Biochemist: The target is a bacterial DUF2093 domain-containing protein: MDTFTPGSQPGEARLRYLDADFEVLKPGRFVLCAVTRKRIALEDLRYWNVDTQEAYFDAETALNRWKLLNGRD

The starting nanobody is: EVQLVESGGGLVQPGGSLRLSCAASGFSISENFRIGWVRRAPGKGEELVARILPSKGTTYYADSVKGRFTISADISKNTAYLQMNSLRVEDTAVYYCARILLGGRVGGLIDIWGQGTLVTVSS

The predicted pose of the binder on its target:
Amino acid sequence: MDTFTPGSQPGEARLRYLDADFEVLKPGRFVLCAVTRKRIALEDLRYWNVDTQEAYFDAETALNRWKLLNGRD
Amino acid sequence: EVQLVESGGGLVQPGGSLRLSCAASGFSISENFRIGWVRRAPGKGEELVARILPSKGTTYYADSVKGRFTISADISKNTAYLQMNSLRVEDTAVYYCARILLGGRVGGLIDIWGQGTLVTVSS
Repeated sequence: MDTFTPGSQPGEARLRYLDADFEVLKPGRFVLCAVTRKRIALEDLRYWNVDTQEAYFDAETALNRWKLLNGRD
Repeated sequence: EVQLVESGGGLVQPGGSLRLSCAASGFSISENFRIGWVRRAPGKGEELVARILPSKGTTYYADSVKGRFTISADISKNTAYLQMNSLRVEDTAVYYCARILLGGRVGGLIDIWGQGTLVTVSS
């Protein structure tokens, strides 16, 4: 199992992110933050990037990642 | 310098209509930003009512307002609009315009809020 592939860990979900919701492609209990690699329980998942299909652990991580991707520090 | 200014709120009878405006300054709504409306009512949490990505024209509506509310944008005026038809007492709330950076629940990642405009639906 490849720990860097989305959905590769036991219990890890694979999701398709939309503007205001997500679709479950592979059932699971959590996803990984694209930046911190921390587990995010699906019921706690609040921030994601539709264009890059990345999930984020919290607002601060999401904002810092957005600034980096858009050339704003 | 970056601002969102709402207008168009007021008192209206059930079944009536209102049009809210959200004028943006300090950035162009034609950029890759989402503009949305979040409402708060006494004793209730926040609800993302509608969202538009003006650069692509994609929209989102809460189930509670589908078929009654329409979000739109006029890039030449740098302004988003929320047309609210068939208003109900339960639509009574303060409506906030928001610039939304990333997708997510309850509006996602919001970095700029307007000051809010009150909509009261009462007979």

Structural biologist: All structures and binding outcomes here are computed predictions, not measurements.

Biochemist: Numbering each chain sequentially, the first step is L101K in the binder's CDR3. What happens?

Structural biologist: It ranks far worse. Leu101 rests against the target's Trp66, and with lysine there is no reliable model of the complex. A charged side chain probably makes a poor substitute for leucine against that ring. The parent sequence, meaning the best design so far, stays unchanged.

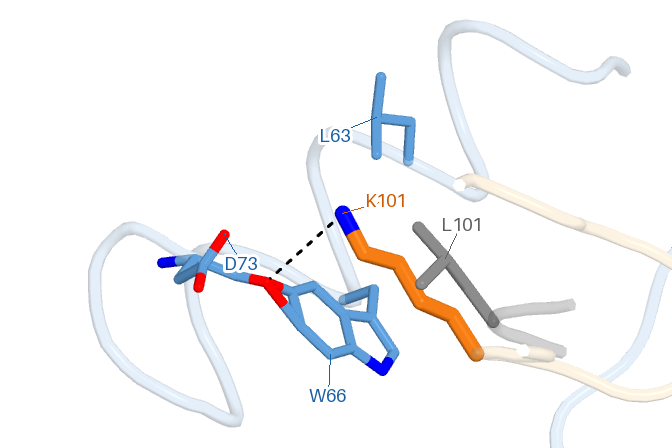
L101K near target Leu63, Trp66 and Asp73, with the old side chain gray, the new one orange and target residues blue. Here and below, any dashes link polar atoms that lie close in one sampled model; only those that persist from model to model count as bonds in the text.

Biochemist: What about L102F, next door?

Structural biologist: That is predicted to bind much more weakly. Leu102 sits among the target's Asn49, Tyr56, Ala62 and Trp66. Phenylalanine keeps those neighbors and adds target Trp48, so lost contacts aren't the explanation. The rigid ring may fit the space less well than a branched leucine.

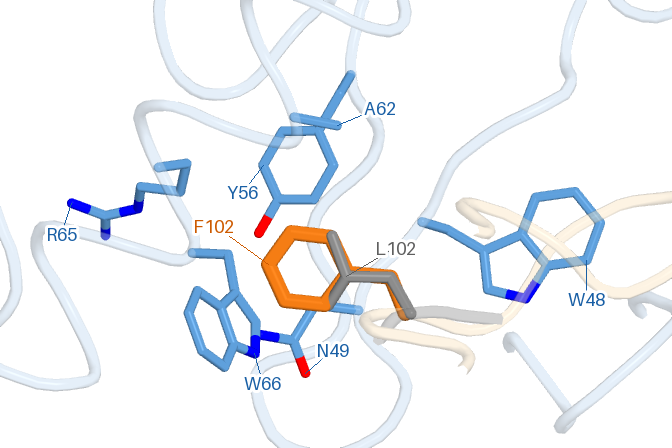
L102F among target Trp48, Asn49, Tyr56, Ala62, Arg65 and Trp66.

Biochemist: How does F33D+R51Y fare, in CDR1 and CDR2?

Structural biologist: The pair is expected to reduce affinity sharply. Phe33 lies against target Trp66 and Arg72, whereas aspartate offers only a salt bridge to Arg72. At binder position 51, tyrosine still touches target Asp19, but a hydrogen bond replaces arginine's salt bridge. Either loss could be responsible.

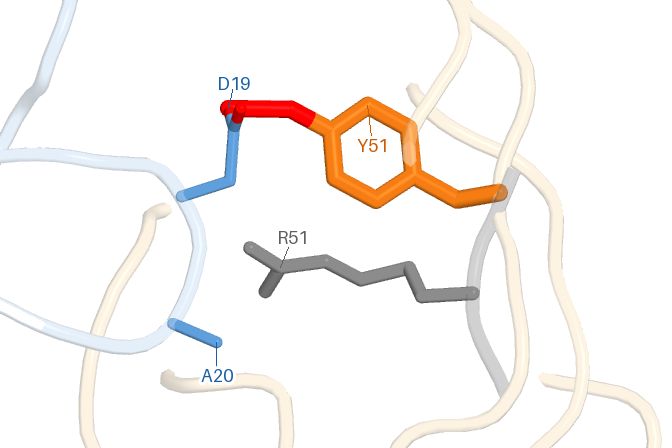
R51Y beside target Asp19 and Ala20.

Biochemist: And R34K+L53F, in the same two loops?

Structural biologist: It ranks better and becomes the parent sequence. Arg34 only grazes target Asp19, while Lys34 forms a salt bridge with target Asp51. Phe53 brushes that same aspartate, where Leu53 has no consistent partner. Elsewhere, binder Arg105 comes near the like-charged target Arg46, and binder Leu109 loses target Ala59. The new salt bridge may outweigh those costs, though this step doesn't separate the two changes.

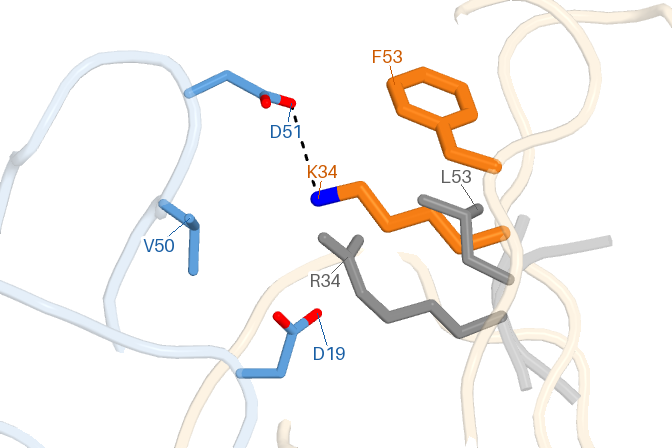
R34K+L53F with target Asp19, Val50 and Asp51.

Biochemist: What does L101V do?

Structural biologist: It is predicted to weaken binding greatly. Like leucine, valine touches the target's helical Trp66 and makes a backbone hydrogen bond to it, so the contacts don't explain the drop. Perhaps the shorter side chain covers the ring less fully.

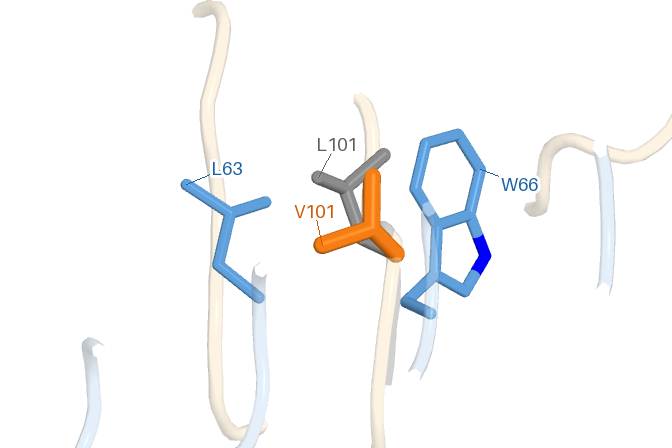
L101V next to target Leu63 and Trp66.

Biochemist: Next is N32Y+L109M, in CDR1 and CDR3.

Structural biologist: This step is expected to enhance affinity, and both changes enter the parent sequence. Asn32 hardly reaches target Trp66 and Asn70, while tyrosine settles against both. Met109 keeps leucine's contacts with target Tyr47 and Leu63, and exchanges Ala62 for Ala59. Binder Tyr60 loses its contact with target Ala20. Fuller coverage of the target's helical surface could explain the gain, but neither change can take the credit alone.

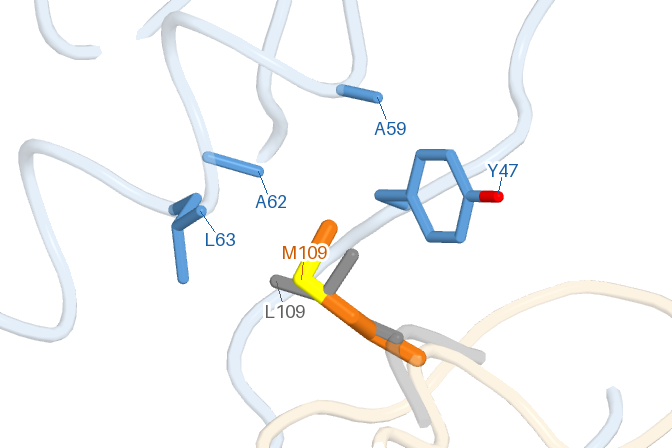
L109M among target Tyr47, Ala59, Ala62 and Leu63.

Biochemist: What if position 32 changes again, with Y32S?

Structural biologist: The design is predicted to bind more tightly, so serine is carried forward. Ser32 gives up tyrosine's contact with target Trp66, but still touches target Asn70 and now hydrogen-bonds to it. A small polar side chain seems a better partner for that asparagine than a bulky ring.

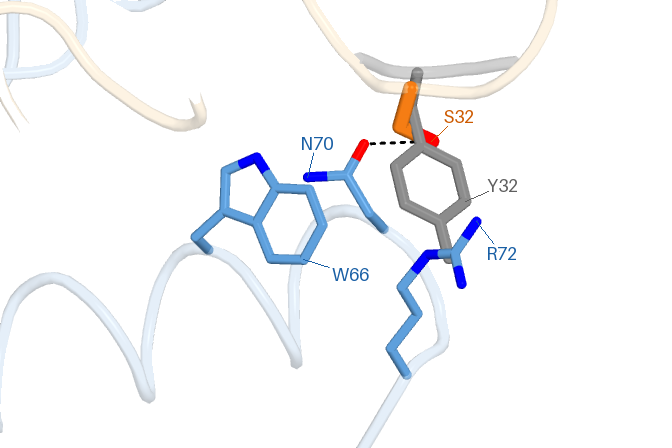
Y32S near target Trp66, Asn70 and Arg72.

Biochemist: How about G104I in CDR3?

Structural biologist: It is predicted to be severely damaging. Gly104 makes a main-chain hydrogen bond with the backbone of target Asp19, and the isoleucine variant cannot be placed on the target with confidence. That close approach may need glycine's small size or its unusual backbone freedom.

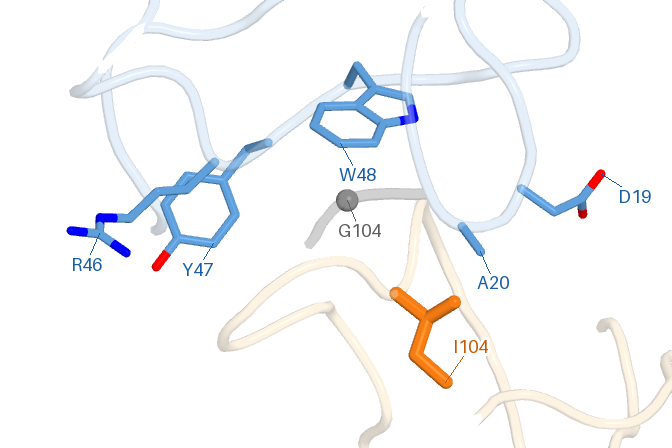
G104I with target Asp19, Ala20, Arg46, Tyr47 and Trp48.

Biochemist: K34R restores the starting residue. How does it compare?

Structural biologist: It ranks worse, so Lys34 stays. Here both residues form a salt bridge with target Asp51, leaving no obvious explanation in the contacts. This step does isolate position 34, though, and suggests that lysine contributes to the earlier gain, perhaps through a better fit of its smaller charged group.

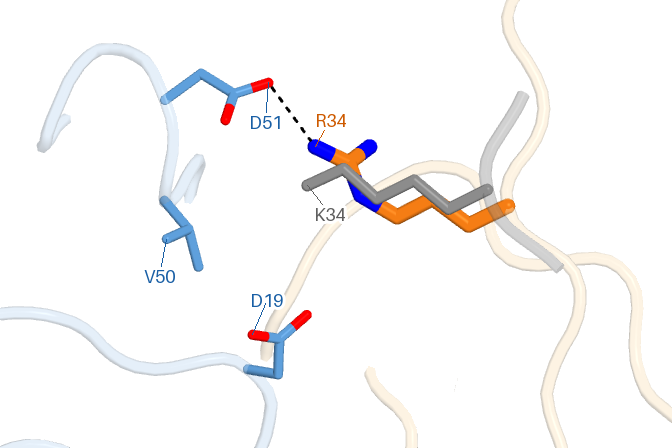
K34R near target Asp19, Val50 and Asp51.

Biochemist: What comes of G103D?

Structural biologist: A large loss of affinity is expected. Aspartate preserves glycine's backbone hydrogen bond with target Trp48, adds contacts with Trp48 and Val50, and hydrogen-bonds to the Val50 backbone. Binder Arg51 and Tyr60 also gain contacts with target Asp19 and Ala20, respectively. However, the binder's framework Leu48 loses both of those residues, and its Lys34 loses the salt bridge to target Asp51. An extra negative charge near two target aspartates may unsettle this region.

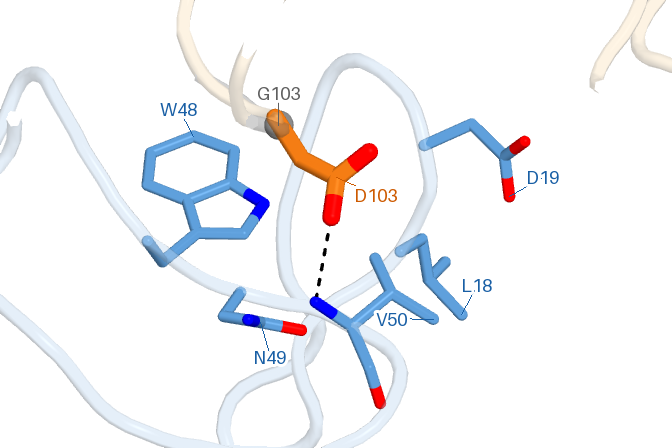
G103D among target Leu18, Asp19, Trp48, Asn49 and Val50.

Biochemist: And G107F+G108N, further along CDR3?

Structural biologist: That ranks far below the parent sequence. Gly107 lightly touches target Asp19 and Ala20, and Gly108 skims Asp19 and Tyr47, but neither replacement holds a lasting contact. Binder Arg105 also loses its hydrogen bonds to the backbone of target Leu42 and Leu45, instead pairing with Asp21 and lying against Phe22. I infer that one or both glycines help set the loop's shape.

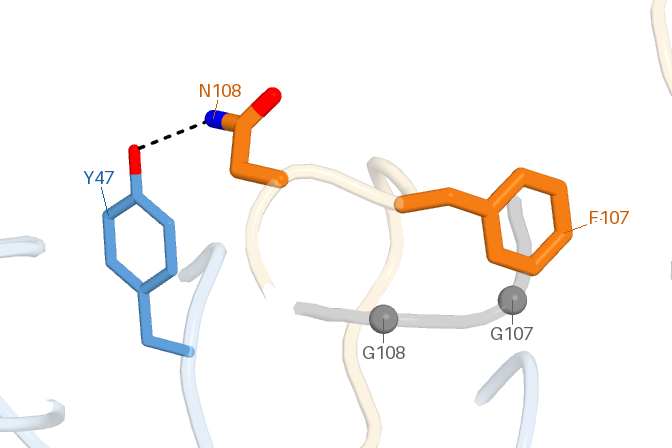
G107F+G108N near target Tyr47, with the old binder laid onto the new pose.

Biochemist: What is the result for L101Y+G104F?

Structural biologist: Binding is predicted to be far weaker. In the parent sequence, these positions hold target Trp66 and the Asp19 backbone, and with two aromatic replacements no dependable arrangement emerges. Both positions are sensitive to other single changes, so either could be the cause.

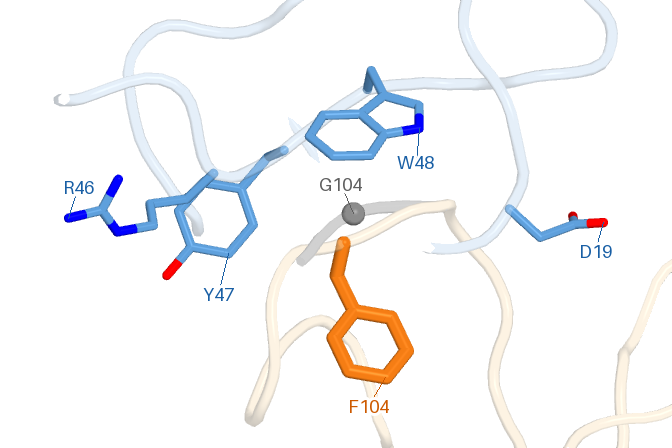
G104F with target Asp19, Arg46, Tyr47 and Trp48.

Biochemist: How does K56T in CDR2 turn out?

Structural biologist: It is predicted to be tolerated, ranking about the same, and the parent sequence keeps lysine. Lys56 makes only glancing contact with target Asp51, and threonine has no regular partner, so there is probably little to lose.

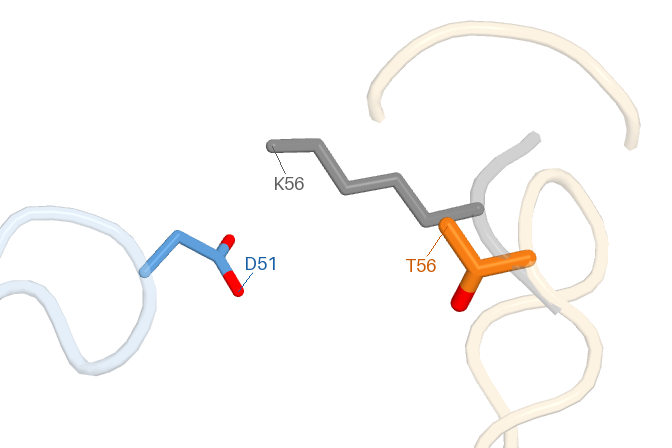
K56T near target Asp51.

Biochemist: What about G104H?

Structural biologist: It ranks much worse. Histidine leans on target Arg46 and Tyr47, but glycine's backbone hydrogen bond to target Asp19 is gone. Binder Met109 loses target Tyr47, while binder Arg105 gains a hydrogen bond to the backbone of target Glu43. As with isoleucine, a side chain here seems to keep the loop from seating as before.

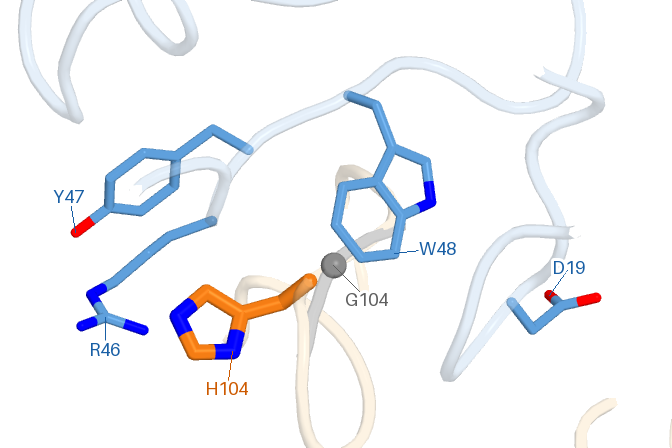
G104H beside target Asp19, Arg46, Tyr47 and Trp48.

Biochemist: And L102Y?

Structural biologist: This change is predicted to weaken binding substantially. In the current parent sequence, Leu102 touches target Trp48, Asn49, Tyr56, Ala62 and Trp66. Tyrosine keeps them all and adds hydrogen bonds to the backbone of Ala62 and Trp66, so the contacts alone don't account for it. Taken with phenylalanine, it suggests a pocket poorly shaped for aromatic rings.

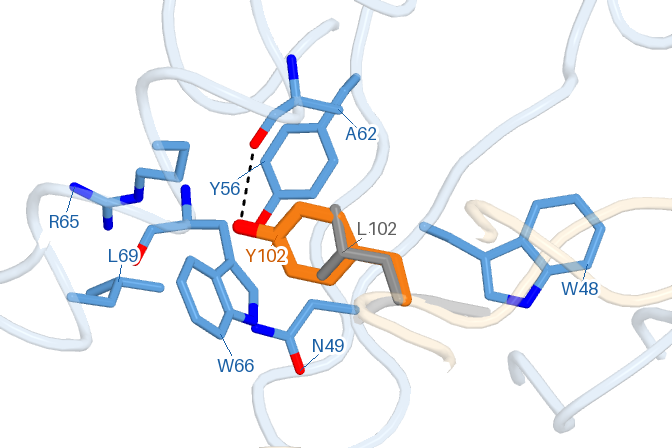
L102Y among target Trp48, Asn49, Tyr56, Ala62, Arg65, Trp66 and Leu69.

Biochemist: Where does K34N+G104V land?

Structural biologist: It ranks far worse. Lys34 normally pairs with target Asp51, and Gly104 with the backbone of target Asp19, but this variant gives no trustworthy complex to compare. Removing the charge and crowding the loop are both plausible causes.

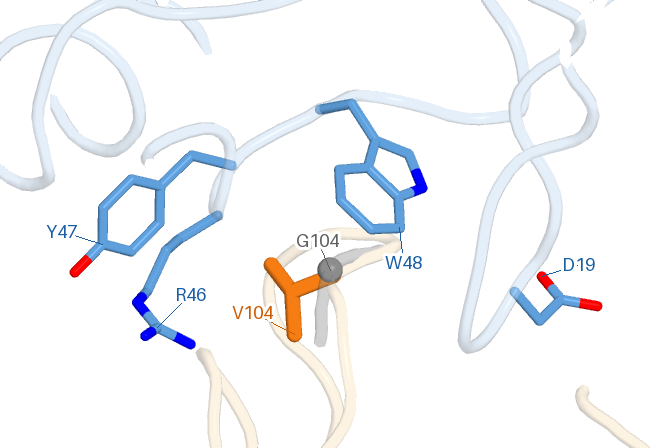
G104V with target Asp19, Arg46, Tyr47 and Trp48.

Biochemist: What happens with F33I+R51H?

Structural biologist: Together they are predicted to be highly damaging. Ile33 keeps target Trp66 but loses phenylalanine's contact with Arg72. His51 touches and hydrogen-bonds to target Asp19 without arginine's salt bridge. Binder Lys34 switches from target Asp51 to Asp19, binder Lys56 takes over Asp51, and binder Met109 loses target Ala59. The rearranged charges apparently don't compensate, though I can't say which change costs more.

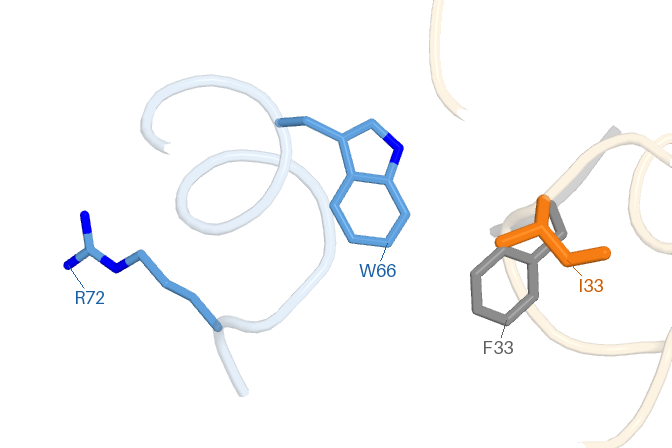
F33I beside target Trp66 and Arg72.

Biochemist: Which design is best overall?

Structural biologist: The parent sequence after the Y32S step, which is N32S+R34K+L53F+L109M relative to the start. It ranks far better than the starting nanobody, and its interface is predicted with confidence.

Its sequence is: EVQLVESGGGLVQPGGSLRLSCAASGFSISESFKIGWVRRAPGKGEELVARIFPSKGTTYYADSVKGRFTISADISKNTAYLQMNSLRVEDTAVYYCARILLGGRVGGMIDIWGQGTLVTVSS

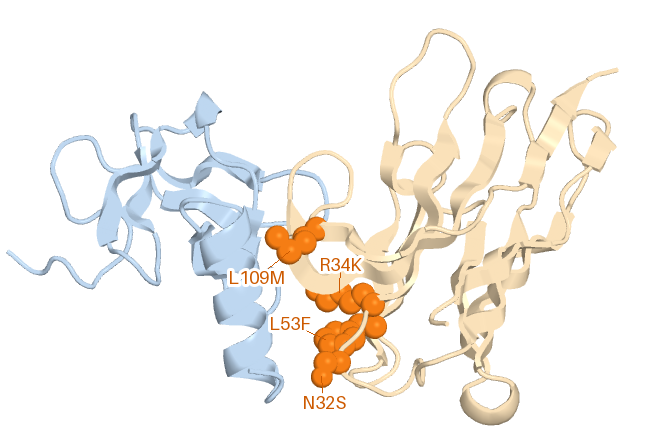
The whole final complex, with the target pale blue, the binder pale orange and the side chains that differ from the start as orange spheres.

Biochemist: So what does this target want from a binder?

Structural biologist: The predictions favor a closely fitting CDR3. They prefer leucine at 101, against target Trp66, and at 102, in the pocket lined by target Trp48, Asn49, Tyr56, Ala62 and Trp66. Binder Gly103, Gly104 and Arg105 hydrogen-bond backbone to backbone with target Trp48, Asp19 and Arg46, respectively. A hydrophobic residue at 109 covers target Tyr47 and Leu63, although methionine's advantage is never isolated.

Around that core, they favor a small polar Ser32 for target Asn70 and Lys34 for target Asp51, which binder Phe53 also touches. They support keeping aromatic Phe33 against target Trp66 and Arg72, and positive Arg51 opposite target Asp19, though that evidence comes only from paired changes.

They disfavor lysine or valine at 101, aromatic rings at 102, aspartate at 103, every replacement tried at 104, and the larger pair tried at 107 and 108. Several of those add contacts yet rank far worse, so the predictions favor preserving CDR3's shape while refining the polar contacts around it.